Minibinder variants against a Pyrobaculum CobQ/CobB/MinD/ParA domain protein

The target is the CobQ/CobB/MinD/ParA nucleotide binding domain-containing protein from Pyrobaculum.

Target sequence: MRPVKLVVITSLDGGVGKTTLASVLAVAKGYTLLIDMDWEKADLSQLFRVPKKPGWLAPFLKGGLPYVHKISPILYLMPGYEAFELYQRFGEDVVKDYVEAMLEWVSYMPKFIGKLKIPVDTVVIDTSAALRTELLSKLQSFGVFNIFMADRRLISRISDIKAEHYRRYMAYSTLAVVNMVEKDELKMAKKIAPVVLKRVTINDYYGESIASSILRDRDNRKSIDNILTRIKLS

Starting binder: GFDLIKEVLIEAIMNLDIKRAGFFVRFYVAAKYGLYHKYLKSDYLDKLRKAVNWLKSKFSKEEIEKMTAEEIQDKLVKYIEED

Here is the predicted structure of the unmutated complex.
């Protein structure tokens, strides 16, 4: 059995491009299942315009199978709308249970993929911002590849003594990525994080089109290839 | 098709892992009845332990495995709400 690679994309701040990175990695790699576990926004699900139900939370709600939406022959998505809707109703009170549901999925993902018989060897999970470091530690124990996503604001913040939570959060990640970097910031950004993505113009906010926009830039293509290589070797 | 989450639920029931079983039941009652917060309370975990013990005393493992996850959770909730 080929092992399934599990990747989570985490951040401390909103608007850093987690959903964009999830989309680009999945499109560039192929043979990938995307899971939208951003219960605050469900942006990944909206980006690929998938149906609202059933999604990754559905098995916990009624004990049925989730629907794995086929984007292409080599790209699949589990939507996150149900989790978003319950979060709107019950707020932060459901988050502890959502963390447990995520851990259940991580534990059972290889068996699930084998039962589905779809051509997927990689799972990429888009998450809500600011997950607790206790969860990040547990994900590491399962062998999950945790990508910490930040944007150019980190360049000025990382040397601030009050930014210790950024440094601590990064210490629990497998890989840090600084996004939306301007050309004149590249040298400094590379001192802070092993992978950097340059700011690009995005004209069409559909998942595969966003991936094309990011990959249009040669440096971004090299960065995405670097991430994918690190995932493969992990 | 095969219900992988049912396997996890049955394992929690058989091992008396009440916190894990409660995790599934809370999602279930939240979706079906809007009762999420009631099922967070600590006395609720005690009631769930009694319900799980009752279920195991009334049905064999094989009988439980023939149920859907919905049927299992409905039986537990019915026991709890009637107590």
């Amino acid at each position: 059995m080929r092992p399934v690679k599990l990747v989570v994309i985490t951040s401390l701040d909103g608007g850093v491009g987690k959903t964009t990175l999830a989309s680009v990695l999945a499109v560039a790699k192929g043979y990938t299942l995307l899971i939208d576990m951003d219960w605050e926004k469900a942006d990944l699900s909206q980006l690929f315009r998938v149906p609202k139900k059933p999604g990754w939370l559905a098995p916990f709600l009624k004990g049925g199978l989730p629907y794995v939406h086929k984007i292409s022959p080599i790209l699949y998505l589990m939507p996150g709308y149900e989790a978003f809707e319950l979060y709107q109703r019950f707020g932060e009170d459901v988050v502890k249970d959502y963390v447990e549901a995520m851990l259940e999925w991580v534990s059972y993902m290889p068996k699930f993929i084998g039962k589905l018989k779809i051509p997927v060897d990689t799972v990429v999970i888009d998450t809500s911002a600011a997950l607790r470091t206790e969860l990040l530690s547990k994900l590491q124990s399962f062998g999950v590849f945790n990508i910490f996503m930040a944007d150019r604001r980190l360049i000025s913040r990382i040397s601030d003594i009050k930014a210790e939570h950024y440094r601590r959060y990064m210490a629990y990640s497998t890989l840090a990525v600084v996004n939306m970097v301007e050309k004149d910031e590249l040298k400094m950004a590379k001192k802070i994080a092993p992978v950097v993505l340059k700011r690009v113009t995005i004209n069409d906010y559909y998942g595969e089109s966003i991936a094309s926009s990011i990959l249009r830039d040669r440096d971004n293509r090299k960065s995405i290839d670097n991430i994918l290589t690190r995932i493969k070797l992990s | 098709g095969f219900d992988l989450i049912k396997e996890v639920l049955i394992e929690a029931i058989m091992n008396l892992d009440i916190k894990r079983a409660g995790f599934f039941v809370r999602f279930y009652v939240a979706a079906k009845y809007g009762l999420y917060h009631k099922y967070l309370k600590s006395d609720y975990l005690d009631k769930l332990r009694k319900a799980v013990n009752w279920l195991k005393s009334k049905f064999s493992k094989e009988e439980i495995e023939k149920m859907t996850a919905e049927e299992i959770q409905d039986k537990l909730v019915k026991y709890i709400e009637e107590d």

All structures are predicted, and every change in binding is a computational model's assessment of them rather than a measurement.

Round 1 applies I5E, R26A and F27R to the starting binder. Ile5 rests against target Pro59 and Phe60, Arg26 forms a salt bridge with target Asp97, and Phe27 sits among target Leu57, Phe60, Leu61, Asp97 and Tyr98. The modelled interface deteriorates sharply, and the start remains the running best. No reliable binding pose emerges, plausibly because charges now face a hydrophobic patch while a salt bridge is removed.

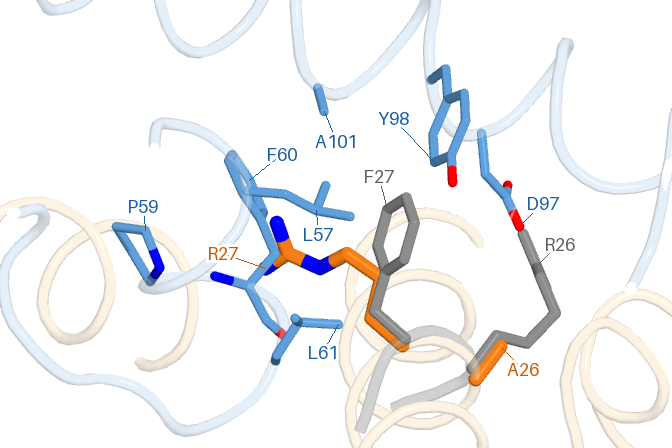
F27R and R26A overlaid on the earlier pose near target Phe60, Leu61 and Asp97, with old side chains gray, new ones orange and target residues blue. Only one of the repeated predictions is pictured each time, with dashes for its possible hydrogen bonds; only those that persist from model to model count as bonds in the text.

Round 2 combines L4E, F27W and Y36F. Beyond the Phe27 site, Leu4 in binder helix 1 touches target Lys111, while Tyr36 in helix 3 lies against target Phe90 and Val94 and hydrogen bonds to Asp97 and the Asp93 backbone. The result is a large deterioration. The binder cannot be placed with confidence. Tryptophan may crowd its site, and phenylalanine lacks tyrosine's hydrogen-bonding hydroxyl.

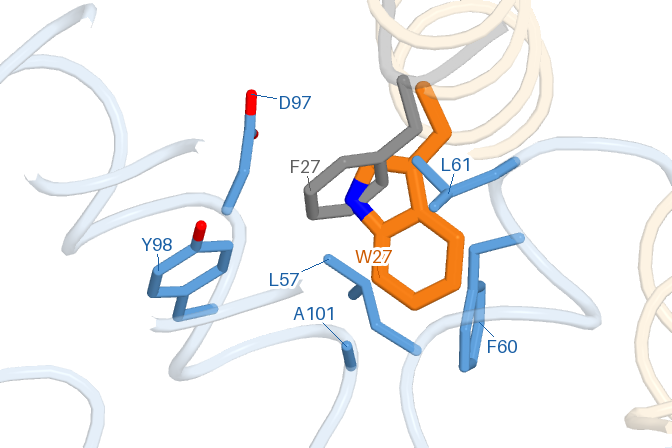
F27W overlaid on the earlier pose among target Leu57, Phe60, Leu61 and Tyr98.

Round 3 makes F27P and Y28I in binder helix 2. Phe27 is well surrounded, whereas Tyr28 only grazes target Phe60, Leu61 and Lys62. The modelled interface deteriorates severely, leaving the pose uncertain. Proline lacks the backbone hydrogen that a helix relies on, so it may distort this contact surface.

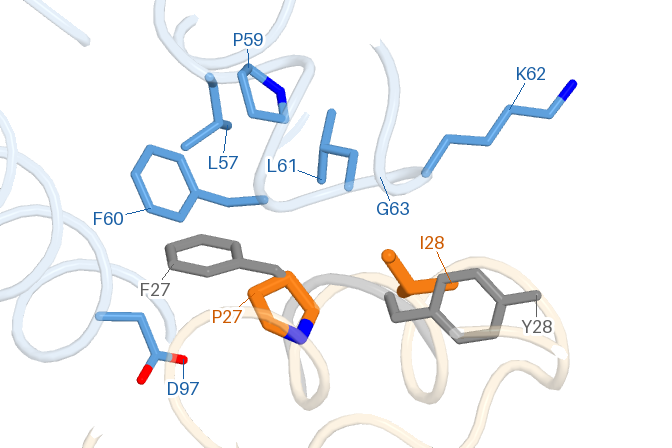
F27P and Y28I beside target Leu57, Phe60, Leu61 and Lys62.

Round 4 tests A69Y in binder helix 6, where alanine just reaches target Gly63. The modelled interface improves greatly, and this variant becomes the running best. Tyr69 hydrogen bonds to the backbone of target Phe60 and lies against Phe60, Lys62 and Gly63. The longer side chain appears to span a gap, offering a ring to the target's loop and a hydroxyl to the adjoining helix end.

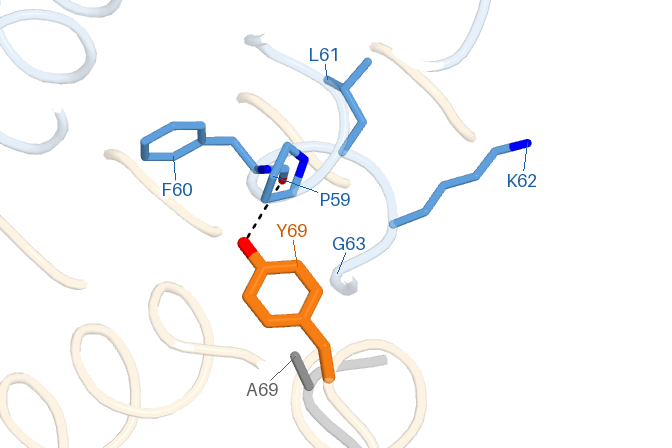
A69Y beside target Phe60, Lys62 and Gly63.

Round 5 introduces D3H, Y28L and L40K. Binder Asp3, in a loop, hydrogen bonds to the target's Gly64 backbone, Tyr28 brushes target Phe60 and Leu61, and Leu40 meets target Asp93. A steep deterioration follows, with no dependable pose. Losing the carboxylate's hydrogen bond could contribute, but the effects cannot be separated.

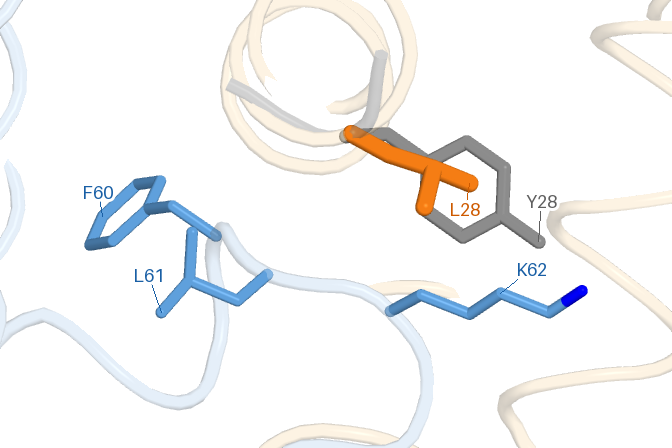
Y28L near target Phe60, Leu61 and Lys62.

Round 6 pairs Y36R with Y69L. Binder Tyr36 hydrogen bonds to target Asp93 and Asp97, and Tyr69 to the target's Phe60 backbone. The modelled interface deteriorates heavily, and the binder's placement is unresolved. Removing aromatic rings and their hydroxyls from separate patches probably loosens both.

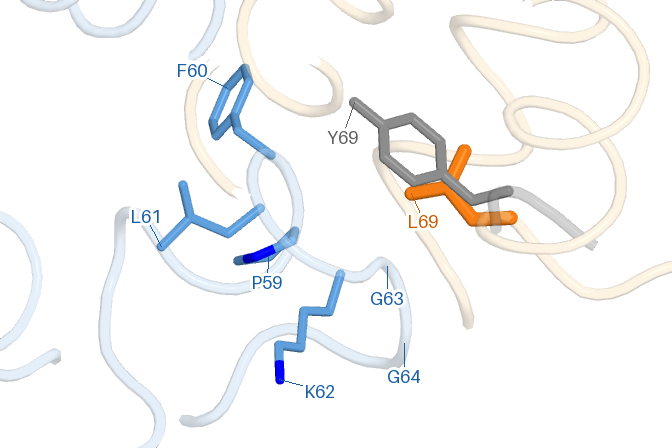
Y69L near target Phe60, Lys62 and Gly63.

Round 7 tries D3S and L4F. In the running best, Asp3 bonds to the target's Gly64 backbone and Leu4 contacts target Tyr108 and Lys111. The modelled interface is essentially unchanged, so neither mutation is kept. Ser3 has no lasting contact, while Phe4 reaches target Glu104, Trp105 and Tyr108. Added aromatic packing may offset the lost hydrogen bond.

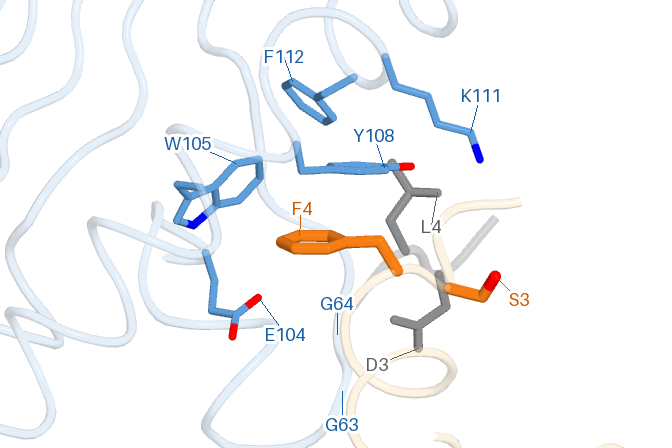
L4F and D3S with target Gly64, Glu104, Trp105 and Tyr108.

Round 8 places F23H and R26Y in binder helix 2. Phe23 covers target Phe60, Asp97, Glu100, Ala101 and Glu104, and Arg26 pairs with target Asp97. The modelled interface deteriorates greatly. His23 retains only target Asp97 and Glu100, and Tyr26 touches Asp97 without a complementary charge. The lost nonpolar packing and salt bridge likely outweigh a new hydrogen bond between binder Glu11 and target Tyr108.

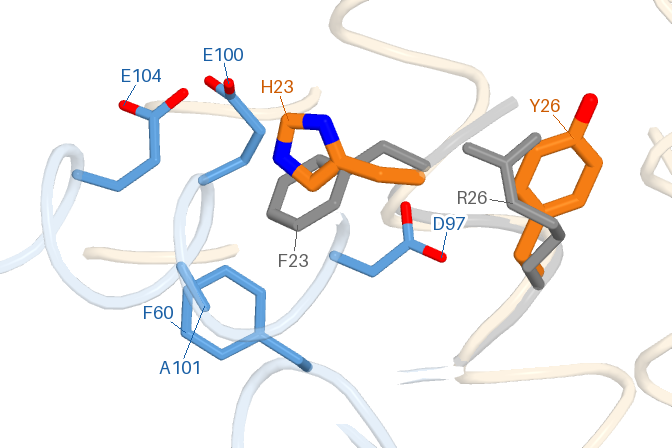
F23H and R26Y facing target Phe60, Asp97, Glu100 and Ala101.

Round 9 consists of I5V, F23K and R26G. Binder Ile5 and Phe23 both touch target Phe60, and Arg26 supplies the salt bridge to target Asp97. Deterioration is severe, and no trustworthy pose is found. Lysine may cover Phe60 poorly, while glycine gives up the charge pair and tends to destabilize helices.

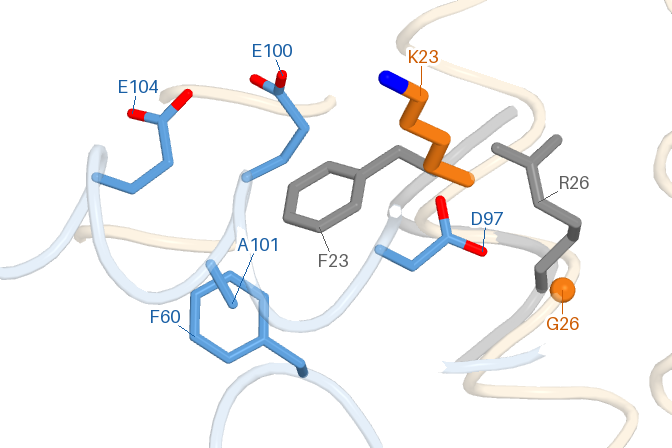
F23K and R26G near target Phe60, Asp97 and Glu100.

Round 10 brings together R20N, Y28M and H37W. Binder Arg20 forms a salt bridge with target Glu104, Tyr28 skims target Phe60 and Leu61, and His37 touches target Phe90 and hydrogen bonds to Asp93. The modelled interface deteriorates sharply, with the pose in doubt. Neutral asparagine and bulky tryptophan may be poor partners for these acidic target residues.

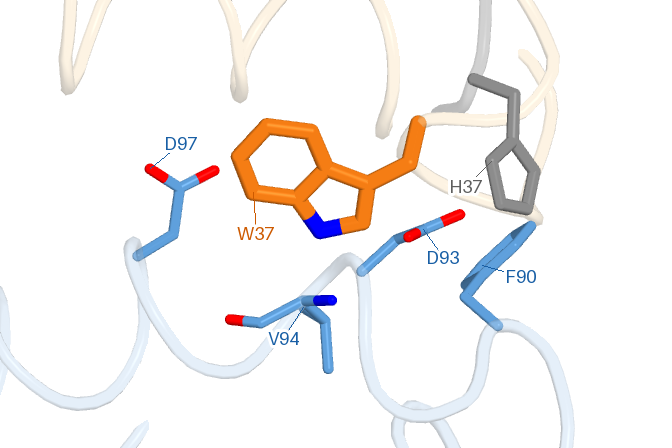
H37W overlaid on the earlier pose beside target Phe90 and Asp93.

Round 11 makes Y36R alone. Binder Tyr36 lies against target Phe90, Asp93 and Val94, hydrogen bonding to Asp97 and the Asp93 backbone. The modelled interface deteriorates drastically, and the binder has no clear placement. Although arginine could in principle pair with the aspartates, the site seems to depend on tyrosine's shape and hydrogen-bond geometry.

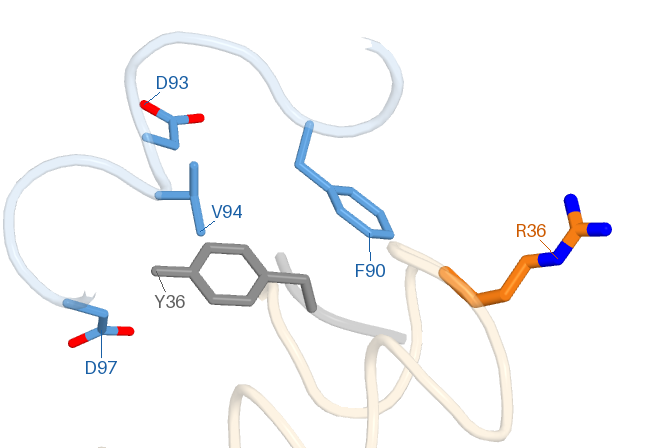
Y36R overlaid on the earlier pose with target Phe90, Asp93, Val94 and Asp97.

Round 12 combines F23H, A30L and Y69E. Binder Phe23 and Tyr69 both contact target Phe60, and Ala30 touches target Phe90. The modelled interface deteriorates. His23 leaves target Phe60 and Ala101, lying against Lys96, Asp97 and Glu100 with a hydrogen bond to Asp97. Leu30 adds target Leu86, but Glu69 finds no steady partner. Reduced coverage of target Phe60 is a plausible cause.

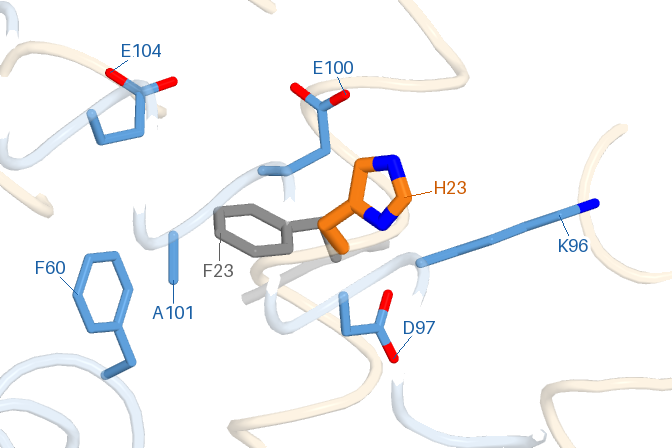
F23H with target Phe60, Lys96, Asp97 and Glu100.

Round 13 pairs L4F with F23M. Binder Leu4 touches target Tyr108 and Lys111, while Phe23 spans target Phe60 and the helix from Asp97 to Glu104. The modelled interface improves, and both mutations enter the running best. Phe4 settles against target Pro66, Trp105 and Tyr108, and Met23 keeps target Phe60, Asp97, Glu100 and Ala101. Flexible methionine seems to preserve the nonpolar contact that histidine loses. L4F gives no net gain alongside D3S, so the benefit could come from Met23, from Phe4 with Asp3 intact, or from both.

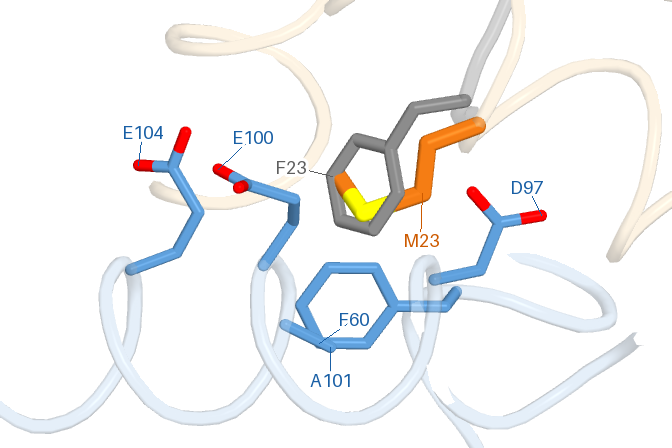
F23M among target Phe60, Asp97, Glu100 and Ala101.

Round 14 alters binder helix 3 with L35T, H37F and L40Y. Leu35 has no regular target contact, His37 hydrogen bonds to target Asp93 and the Phe90 backbone, and Leu40 leans on target Asp93. The modelled interface deteriorates by a wide margin. Phe37 and Tyr40 both fail to hold a contact, and Thr35 only grazes target Phe90. Losing histidine's hydrogen bonds may help release this part of the helix.

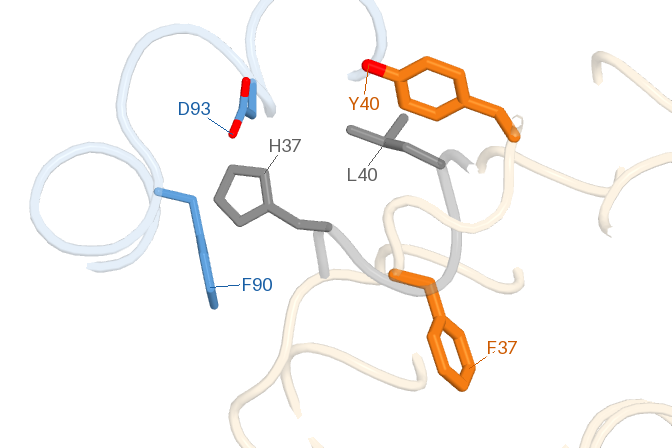
H37F and L40Y near target Phe90 and Asp93.

Round 15 tests Y36K and E70V. Binder Tyr36 occupies its site between target Phe90 and Asp97, and Glu70 in helix 6 lightly touches target Lys62. There is a large deterioration. Val70 still brushes target Lys62, but Lys36 has no stable contact and binder His37 loses target Phe90. As with arginine, a flexible positive side chain appears unable to replace the tyrosine.

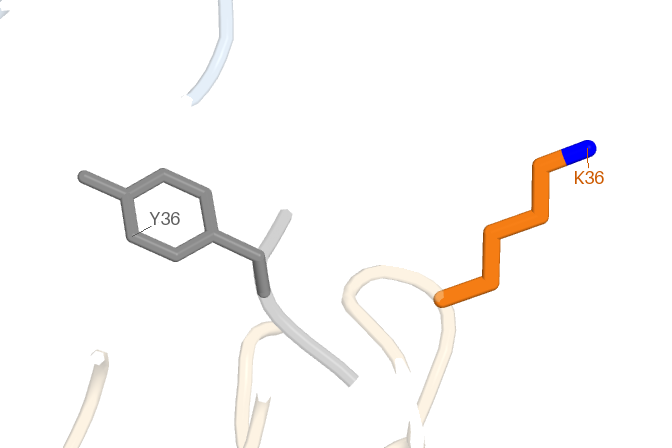
Y36K with the old binder overlaid on the new pose, where no target residue is near enough to draw.

Round 16 introduces I5A, F27I and A31G. Binder Ile5 touches target Pro59 and Phe60, Phe27 fills the patch around target Leu57, Phe60 and Leu61, and Ala31 meets target Leu61. The modelled interface improves, and all three mutations are kept. Ala5 retains target Pro59, Ile27 holds its predecessor's contacts except target Tyr98, and Gly31 skims target Leu61 and Leu86. Binder Phe4 now reaches target Phe60 in place of Pro66, and Asp3 regains its bond to target Gly64. Smaller side chains may let the binder settle differently, though no single mutation can be credited.

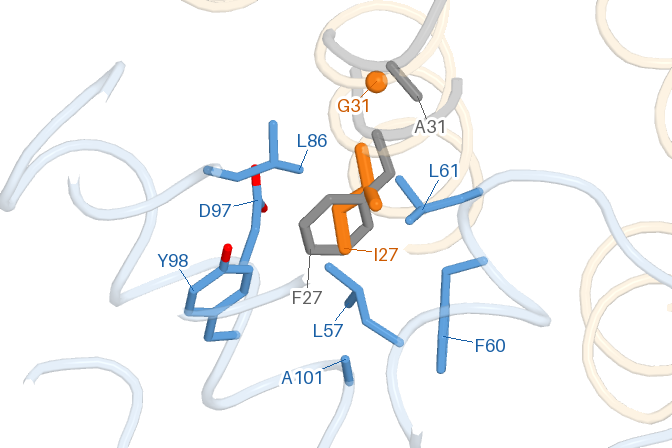
F27I and A31G with target Leu57, Phe60, Leu61 and Leu86.

The best design overall is the round 16 variant, carrying L4F, I5A, F23M, F27I, A31G and A69Y. Its interface is confidently predicted and greatly improved over the start.

Final binder: GFDFAKEVLIEAIMNLDIKRAGMFVRIYVAGKYGLYHKYLKSDYLDKLRKAVNWLKSKFSKEEIEKMTYEEIQDKLVKYIEED

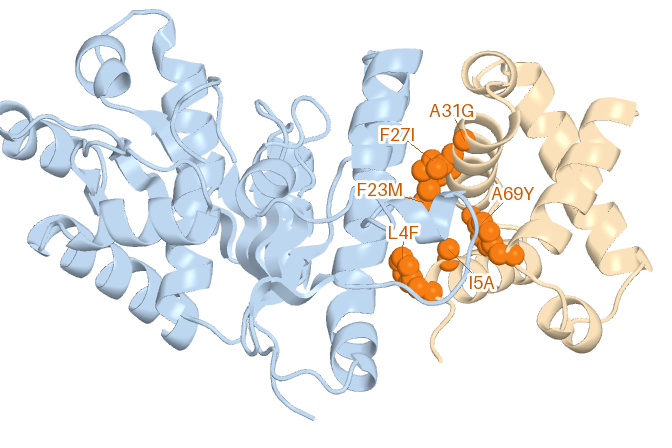
The final complex, with the target pale blue, the binder pale orange and side chains that differ from the start as orange spheres.

The predictions favor a binder that covers the hydrophobic patch around target Phe60 with nonpolar side chains, here Met23, Phe24 and Ile27, while Phe4 extends toward target Trp105 and Tyr108. More bulk is not always preferred, since small residues at binder positions 5 and 31 work well alongside Ile27. Single mutations give the clearest support to the binder's tyrosines: Tyr69 beside target Phe60 to Gly63, and Tyr36 between target Phe90 and Asp97. Each combines ring packing with hydrogen bonding.

Around these, the favored designs match binder Arg20, Arg26 and His37 to target Glu104, Asp97 and Asp93, respectively, and binder Glu7 to target Lys111. The predictions argue against a positive side chain at binder position 36. They also disfavor variants with histidine or lysine at 23, with arginine, tryptophan or proline at 27, or without the polar partners of the target's acidic residues, although that evidence comes only from combined mutations.